# Side-chain changes in a nanobody against a DUF402 domain-containing protein

A binder to this site must cover nonpolar side chains while accommodating the acids, amides and backbone groups that lie among them. Burying a hydrophobic surface is generally favorable, but a polar group stripped of water needs a new partner. The target is a DUF402 domain-containing protein from Chloroflexota, and the site spans loops, strands and helices.

Target sequence: MLLEVTIRKLLVNGDQWASWRGYHIPVSDQYFVIWTPMGTAMHWKPGTWTSVKHTLVYFWSDAWHTLHAHYNDQGTCIGVYCDVVLPQAYDKQTANVAPELVYIDLYVDVVVEEDFNVYTKDQEVFERAARKFPLVKQSRQQSYAALDLLEQQAKSWTGPFAVIPRQLPRTDFALLDPLTAAEILRSASPA

Starting nanobody (VHH) sequence: EVQLLESGGGEVQPGGSLRLSCAASGFTVRLAVMSWYRQAPGKQREWVSVIMGGGVTLYAESVKGRFTISRDNAKNTLYLQMSSLRAEDTAVYYCTSISPFVGGRVKPGLYWGQGTLVTVKP

Folding the sequences together gives this model.
Amino acid sequence: MLLEVTIRKLLVNGDQWASWRGYHIPVSDQYFVIWTPMGTAMHWKPGTWTSVKHTLVYFWSDAWHTLHAHYNDQGTCIGVYCDVVLPQAYDKQTANVAPELVYIDLYVDVVVEEDFNVYTKDQEVFERAARKFPLVKQSRQQSYAALDLLEQQAKSWTGPFAVIPRQLPRTDFALLDPLTAAEILRSASPA
Amino acid sequence: EVQLLESGGGEVQPGGSLRLSCAASGFTVRLAVMSWYRQAPGKQREWVSVIMGGGVTLYAESVKGRFTISRDNAKNTLYLQMSSLRAEDTAVYYCTSISPFVGGRVKPGLYWGQGTLVTVKP
Repeated sequence: MLLEVTIRKLLVNGDQWASWRGYHIPVSDQYFVIWTPMGTAMHWKPGTWTSVKHTLVYFWSDAWHTLHAHYNDQGTCIGVYCDVVLPQAYDKQTANVAPELVYIDLYVDVVVEEDFNVYTKDQEVFERAARKFPLVKQSRQQSYAALDLLEQQAKSWTGPFAVIPRQLPRTDFALLDPLTAAEILRSASPA
Repeated sequence: EVQLLESGGGEVQPGGSLRLSCAASGFTVRLAVMSWYRQAPGKQREWVSVIMGGGVTLYAESVKGRFTISRDNAKNTLYLQMSSLRAEDTAVYYCTSISPFVGGRVKPGLYWGQGTLVTVKP
């Protein structure tokens, strides 16, 4: 059975903005990948909704980003939502014994749409938060540097995008044992 | 469960140095986003510094170049090395953690120690 985990999106003051559950696929020692199947309950502060797409959520230690790759029922990638986040450490011990993964959002995002058009958003939200929270203000240079780099990497499908499959051979990962799920995902991943 | 205990405060002359410590229990400092805040009498609490994953650090402009945040993962302790101290640095200094892991679970919130007083004499 895949390890079920809770993902939590937090704000810089520690308040929870969102949570949902997913399944850890142990594909790599270099990053964490969480499968969130279609039909997952998404608990967001404005309200709860049901996911209408499958998602692979990627977490890298010490990175200023997380990536959410979205897939339809045929396993085709239909977009990527990329958060700029505060860097954190993620290690095997956390994934093996701590059934929770968190990221602390820094408001600005890169969006890769279904047609693979790329844009950035929420710079004004970032600036409002920066006026309120010194931590956000002092992270501005790093946040915008991360945003600009992610935008370029998304357009060329390089860097953190290089491991994201354009096509999955199946979407029933939650029913698979960990080794099988990891082998399938690893084989589908470009890098 | 989550506990943060500051120490190392005291009285110093202008231009002096102090090292503050924050002993953490109930979570691993290596995995946490940890900060120092301070509050002078009659003033609002202000952010001083943060240490994040990969050892990334940020500082308030008022302390940049004079203060250094660091951590010792073996001792599970956060530090603030303060030098070139000025009268305006007089404050109670607080250690904080954003949503640490406790027993394999995230504890959402911003957690605070009780503080340690730093007094820079005129």

Residues are numbered sequentially along each chain, without an antibody numbering scheme. All structures and outcomes here are predictions, untested by experiment. Each trial is compared with the parent, the best design up to that point.

1. Arg30Lys, in CDR1, leaves predicted affinity about the same. Arginine forms a salt bridge with target Asp91, whereas lysine only grazes target Ala89, and binder Val106 also loses its packing on target Arg8 and Glu100. This salt bridge appears dispensable, at least when the positive charge remains. The parent keeps Arg30.

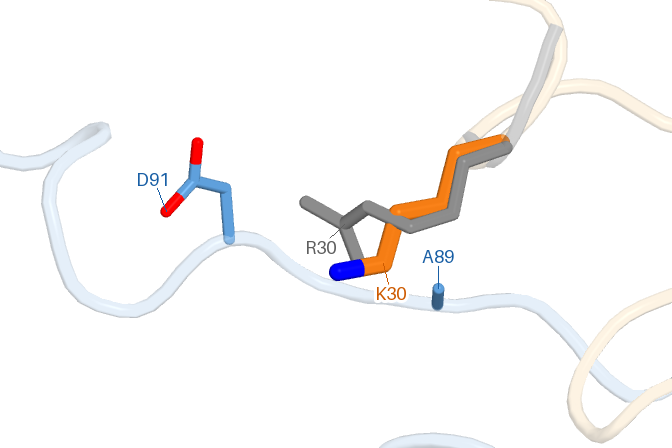
Arg30Lys is shown near target Ala89 and Asp91, with the old side chain gray, the new one orange and target residues blue. Dashes in these pictures mark polar contacts in a single prediction; only those that persist from model to model count as bonds in the text.

2. Gly53Tyr, in CDR2, is strongly disfavored by the calculation. The glycine backbone hydrogen-bonds to the backbone of target Pro87, but the tyrosine variant cannot be placed reliably. Such a close approach between main chains probably leaves little room for a ring. Gly53 stays.

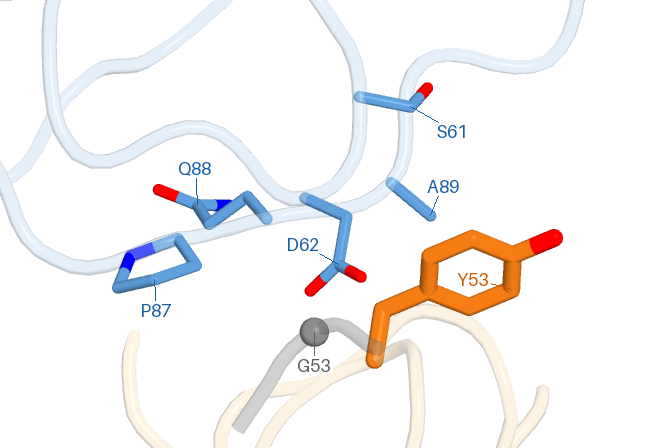
Gly53Tyr is shown with target Ser61, Asp62, Pro87, Gln88 and Ala89.

3. Gly53Ala and Gly54Ala, together in CDR2, are expected to reduce affinity greatly. Their backbone hydrogen bonds to target Pro87 and Asp62 survive, and the alanines add packing on those residues and on target Gln88 and Ala89. However, binder Met52 leaves target Trp64, and binder Val106 loses its hydrogen bond and packing with target Glu100. Even methyl groups may shift how the nanobody sits, though neither change is tested alone. Both are discarded.

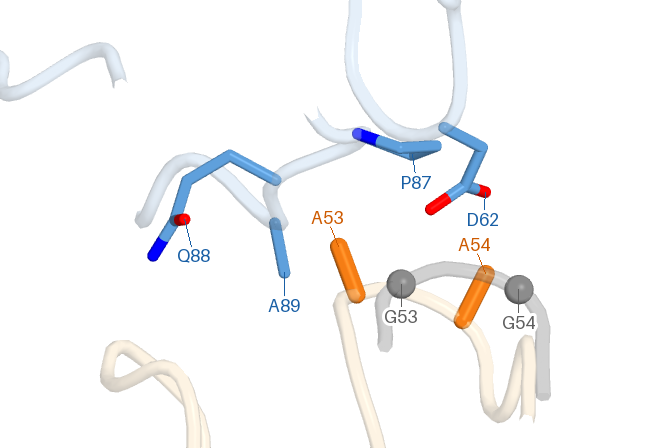
Gly53Ala and Gly54Ala appear with target Asp62, Pro87, Gln88 and Ala89.

4. Gly54Asn in CDR2 with Val106Tyr in CDR3 is computed to be unfavorable. Asn54 retains the backbone hydrogen bond to target Asp62, adds a bond to that residue's backbone and packs against it and target Pro87. Tyr106 keeps valine's backbone bond to target Glu100 and contact with target Val102, but loses its packing on target Arg8 and Glu100. Either change could carry the cost, and neither is kept.

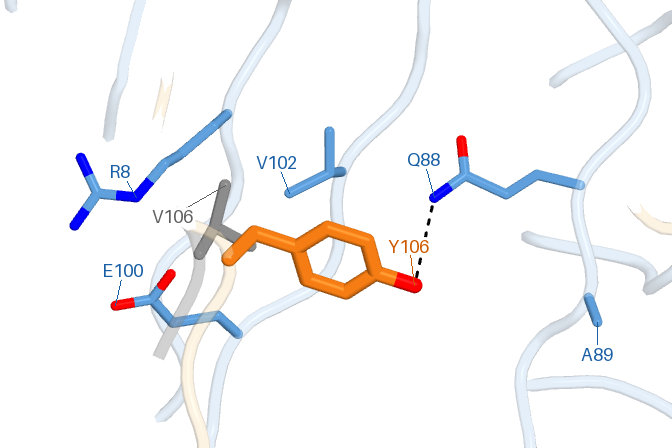
Val106Tyr is shown with target Arg8, Gln88, Ala89, Glu100 and Val102.

5. Val56Ile, in CDR2, is expected to enhance affinity. Valine scarcely reaches target Trp64, while isoleucine rests against both that ring and target Pro87, so the extra carbon plausibly fills a nonpolar gap. In the binder's framework, Trp47 gains contact with target Leu135, and Lys64 forms a hydrogen bond to target Gln138. This design becomes the parent.

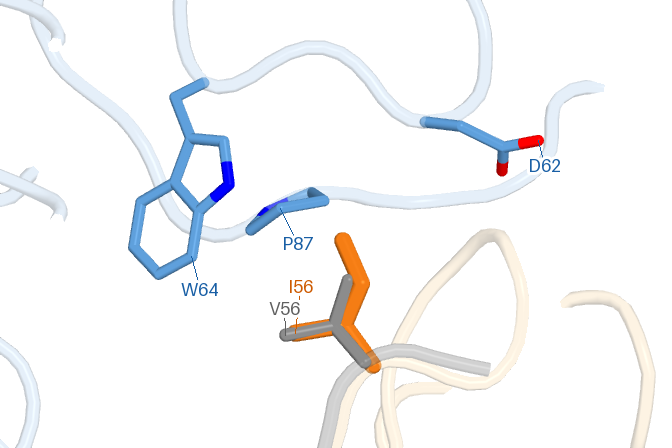
Val56Ile appears with target Asp62, Trp64 and Pro87.

6. Val33Leu in CDR1 and Gly53Phe in CDR2 give a design far inferior by the score. Valine sits against target Gln88 and Ile104, whereas leucine only brushes target Leu86 and Ile104. Phe53 lies on target Gln88 and Ala89 but lacks the backbone bond to target Pro87. Binder Leu31, Lys64 and Ile98 also lose contacts, suggesting that added bulk pries the surfaces apart. The parent stands.

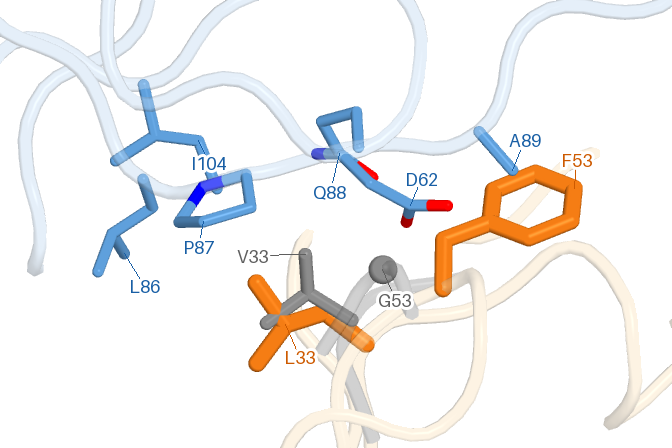
Gly53Phe and Val33Leu are shown with target Asp62, Leu86 through Ala89, and Ile104.

7. Leu31Asn in CDR1, combined with Ile56Val in CDR2, is disfavored by the calculation. Asn31 trades leucine's packing on target Ala89 and Asp91 for a hydrogen bond to Asp91. Val56 gives up the close fit against target Trp64 and Pro87, and binder Lys64 loses its hydrogen bond. Undoing trial 5 could explain the result, so the effect of Asn31 is uncertain. Leu31 and Ile56 remain.

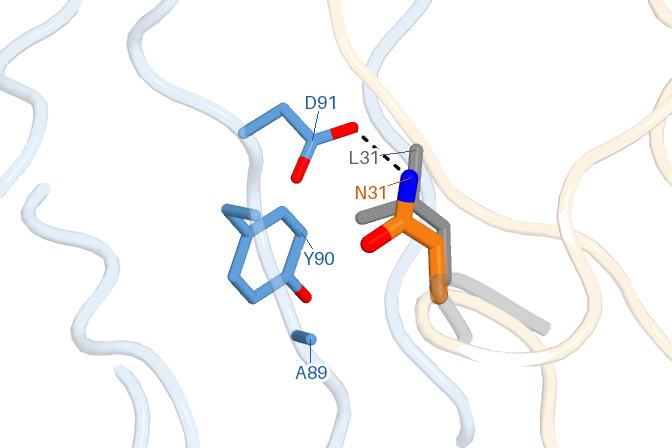
Leu31Asn appears with target Ala89, Tyr90 and Asp91.

8. Val33Gln, in CDR1, is computed to be highly unfavorable. Firm packing on target Gln88 and Ile104 gives way to glancing contacts with these and with target Leu86 and Leu135. The hydrogen bonds from binder Gly53 and Lys64 disappear, although binder Arg105 gains packing on target Glu100. Like leucine, glutamine is longer than valine yet packs less well, which suggests that compact shape matters here. Val33 stays.

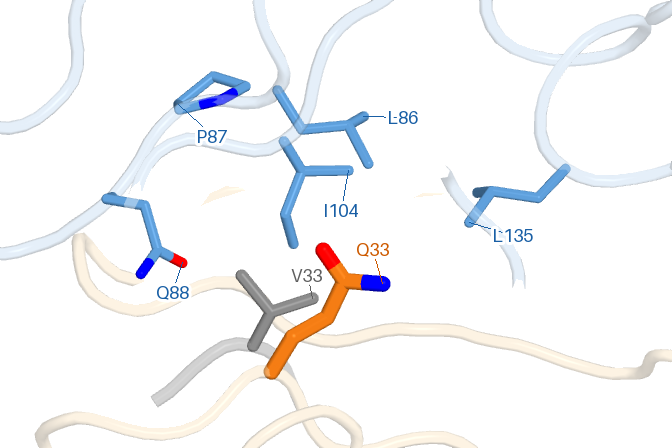
Val33Gln is shown with target Leu86, Pro87, Gln88, Ile104 and Leu135.

9. Leu58Val, in CDR2, is expected to reduce affinity sharply. Leucine spans Gln138 and Ser139 on a target helix, but valine reaches only Gln138, and binder Lys64 loses its bond to that glutamine. Both side chains are hydrophobic, so reach is the likely difference. The change is dropped.

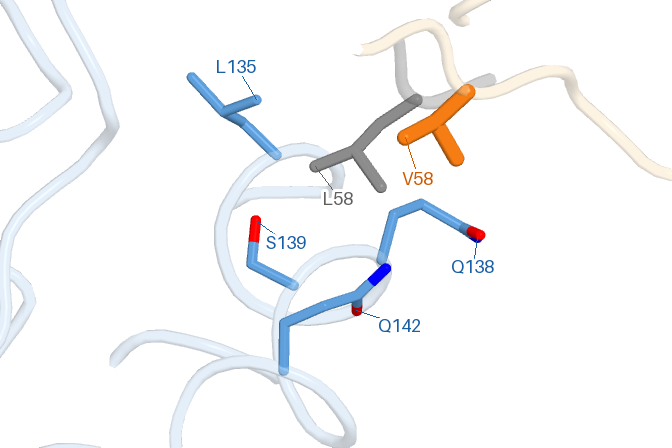
Leu58Val appears with target Leu135, Gln138, Ser139 and Gln142.

10. Ser99Gly, in CDR3, is favored by the calculation. Both residues make only marginal contact with target Leu10, so the contacts do not explain the gain. Glycine may let the loop adopt a more comfortable conformation. Gly99 joins the parent.

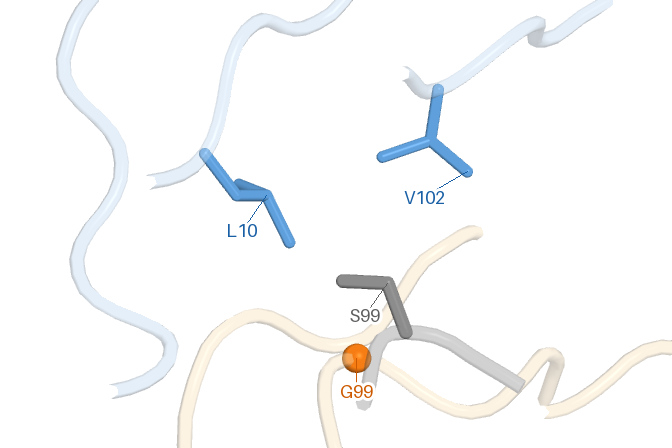
Ser99Gly is shown with target Leu10 and Val102.

11. Gly53Gln, in CDR2, is far inferior by the score. The parent has glycine's backbone bond to target Pro87, while the variant yields no trustworthy binding geometry. A flexible polar side chain thus fares poorly, as tyrosine does, pointing to limited space or a backbone shape that suits glycine. Gly53 is retained.

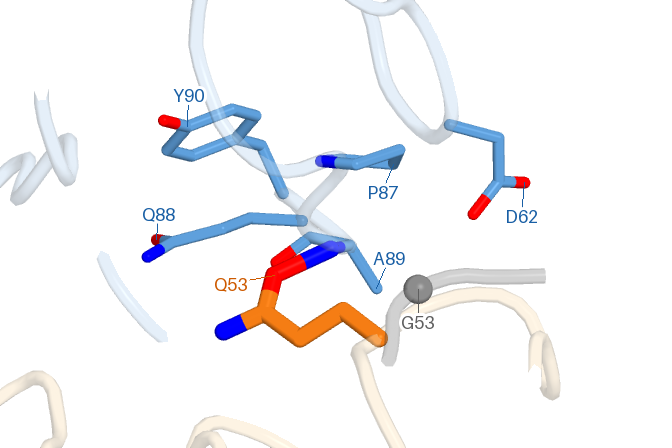
Gly53Gln appears with target Asp62 and Pro87 through Tyr90.

12. Arg30Ser and Leu31Val, both in CDR1, are strongly disfavored by the calculation. Ser30 loses the salt bridge to target Asp91 and merely skims target Ala89, while Val31 hardly meets Ala89 and Asp91, which leucine covers. Trial 1 hints that the bridge alone does not explain this, but the lost charge and lost packing cannot be separated. Neither change is kept.

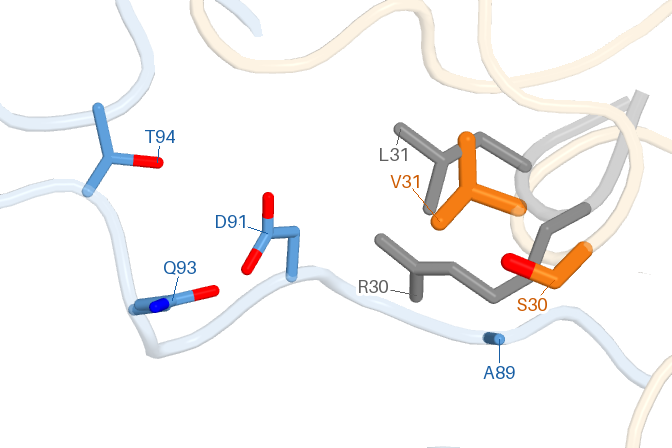
Leu31Val and Arg30Ser are shown with target Ala89, Asp91, Gln93 and Thr94.

13. Gly55Asn in CDR2 with Leu110Met in CDR3 is computed to be favorable. Position 55 has no lasting target contact before or after. Leu110 only grazes target Asn13 and Gly14, whereas the longer, flexible methionine settles against Asn13. That contact is a plausible contributor, but Asn55 could also act through loop shape. Both changes enter the parent.

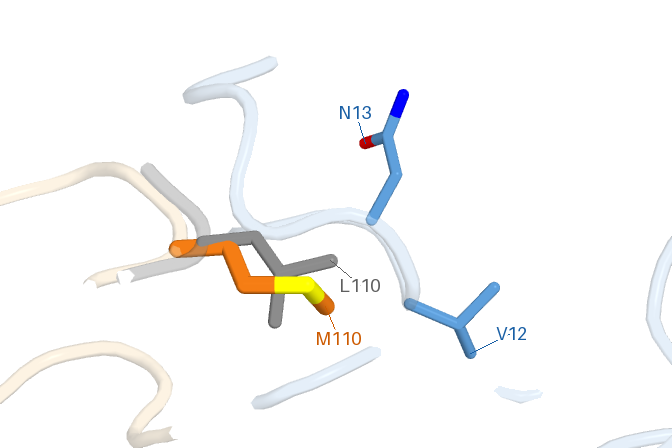
Leu110Met appears with target Val12 and Asn13.

14. Leu58Gln, in CDR2, is expected to reduce affinity. As with valine, contact with target Gln138 remains, while packing on target Ser139 and the hydrogen bond from binder Lys64 are lost. Length alone therefore seems insufficient, and leucine's branched, nonpolar end probably fits the helix better. Leu58 stays.

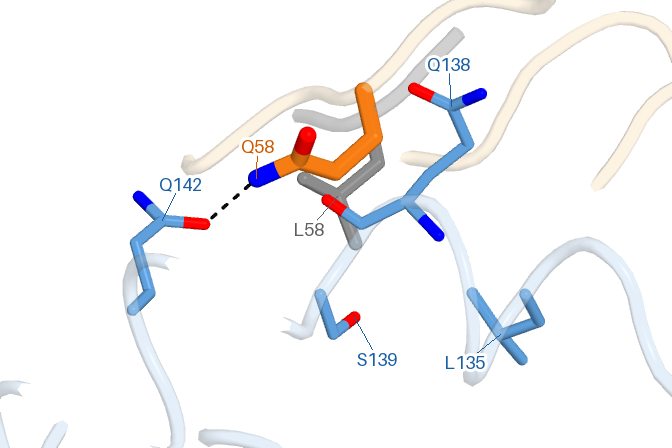
Leu58Gln is shown with target Leu135, Gln138, Ser139 and Gln142.

15. Gly104His, in CDR3, is about level with the parent by the score. Glycine lightly touches target Val97 through Glu100, and histidine finds no stable partner. Binder Ile98 and Pro100 gain packing on target Gly14 and Val102, respectively, while binder Phe101 leaves target Glu100. These shifts may offset one another, and the parent is unchanged.

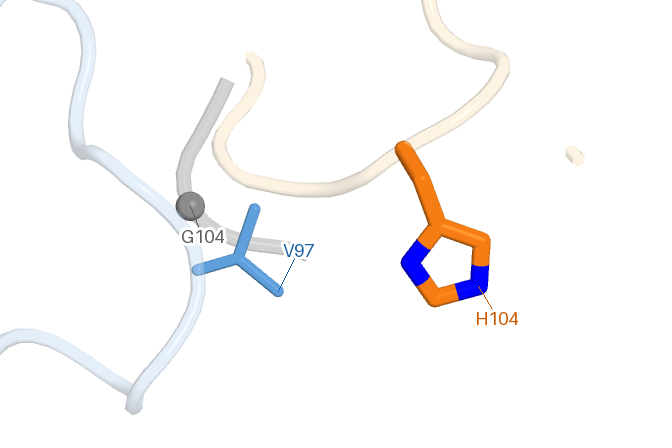
Gly104His appears with target Val97, with the old binder overlaid on the new pose.

16. Phe101Arg and Met110Gly, both in CDR3, are computed to be roughly neutral. Phenylalanine's packing on target Thr94 and Glu100 gives way to faint contact with target Ala98 and Glu100, and Gly110 only skims target Asn13 and Gly14. Meanwhile, binder Ile98 meets target Gly14, binder Val106 meets target Leu10, and the backbone of binder Gly109 hydrogen-bonds to target Asp15. The loop seems able to compensate by resettling. Neither change is carried forward.

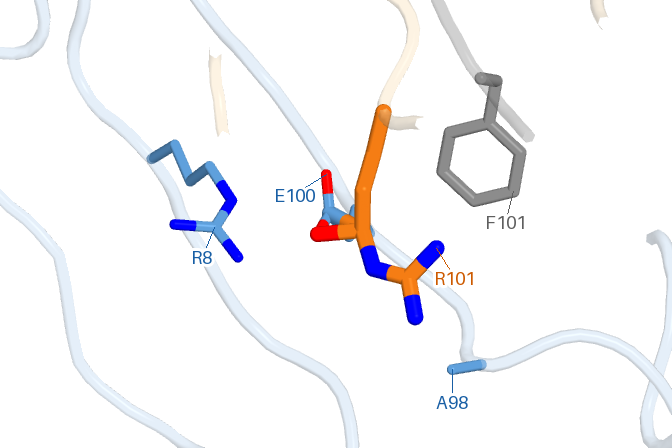
Phe101Arg is shown with target Arg8, Ala98 and Glu100, with the old binder overlaid on the new pose.

The best design is the one from trial 13, carrying Gly55Asn, Val56Ile, Ser99Gly and Leu110Met. It is far superior to the starting nanobody by the score, and its interface is predicted with confidence.

Final sequence: EVQLLESGGGEVQPGGSLRLSCAASGFTVRLAVMSWYRQAPGKQREWVSVIMGGNITLYAESVKGRFTISRDNAKNTLYLQMSSLRAEDTAVYYCTSIGPFVGGRVKPGMYWGQGTLVTVKP

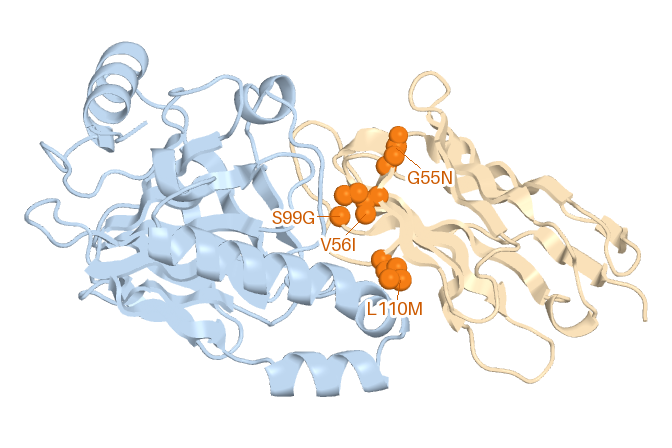
The final complex shows the target in pale blue and the binder in pale orange, with side chains that differ from the start as orange spheres.

Against this target, the predictions favor a CDR2 that approaches closely, with Gly53 and Gly54 making backbone hydrogen bonds to target Pro87 and Asp62. Around them, they favor well-fitted nonpolar side chains: compact Val33 against target Gln88 and Ile104, Ile56 against target Trp64 and Pro87, and Leu58 across target Gln138 and Ser139. In CDR1, the preferred combination near target Ala89 and Asp91 is Leu31 with a long, positively charged residue at 30.

In the modelled CDR3, Val106 and Gly109 make backbone hydrogen bonds to target Glu100 and Gly14, and binder Arg105 forms a salt bridge with that glutamate, though none is tested alone. Gly99 is favored, as is Met110 together with Asn55, while positions 101, 104 and 110 show some tolerance. The predictions argue against any side chain at binder position 53, a longer one at 33, a shorter or polar one at 58, and shortening 30 and 31 together.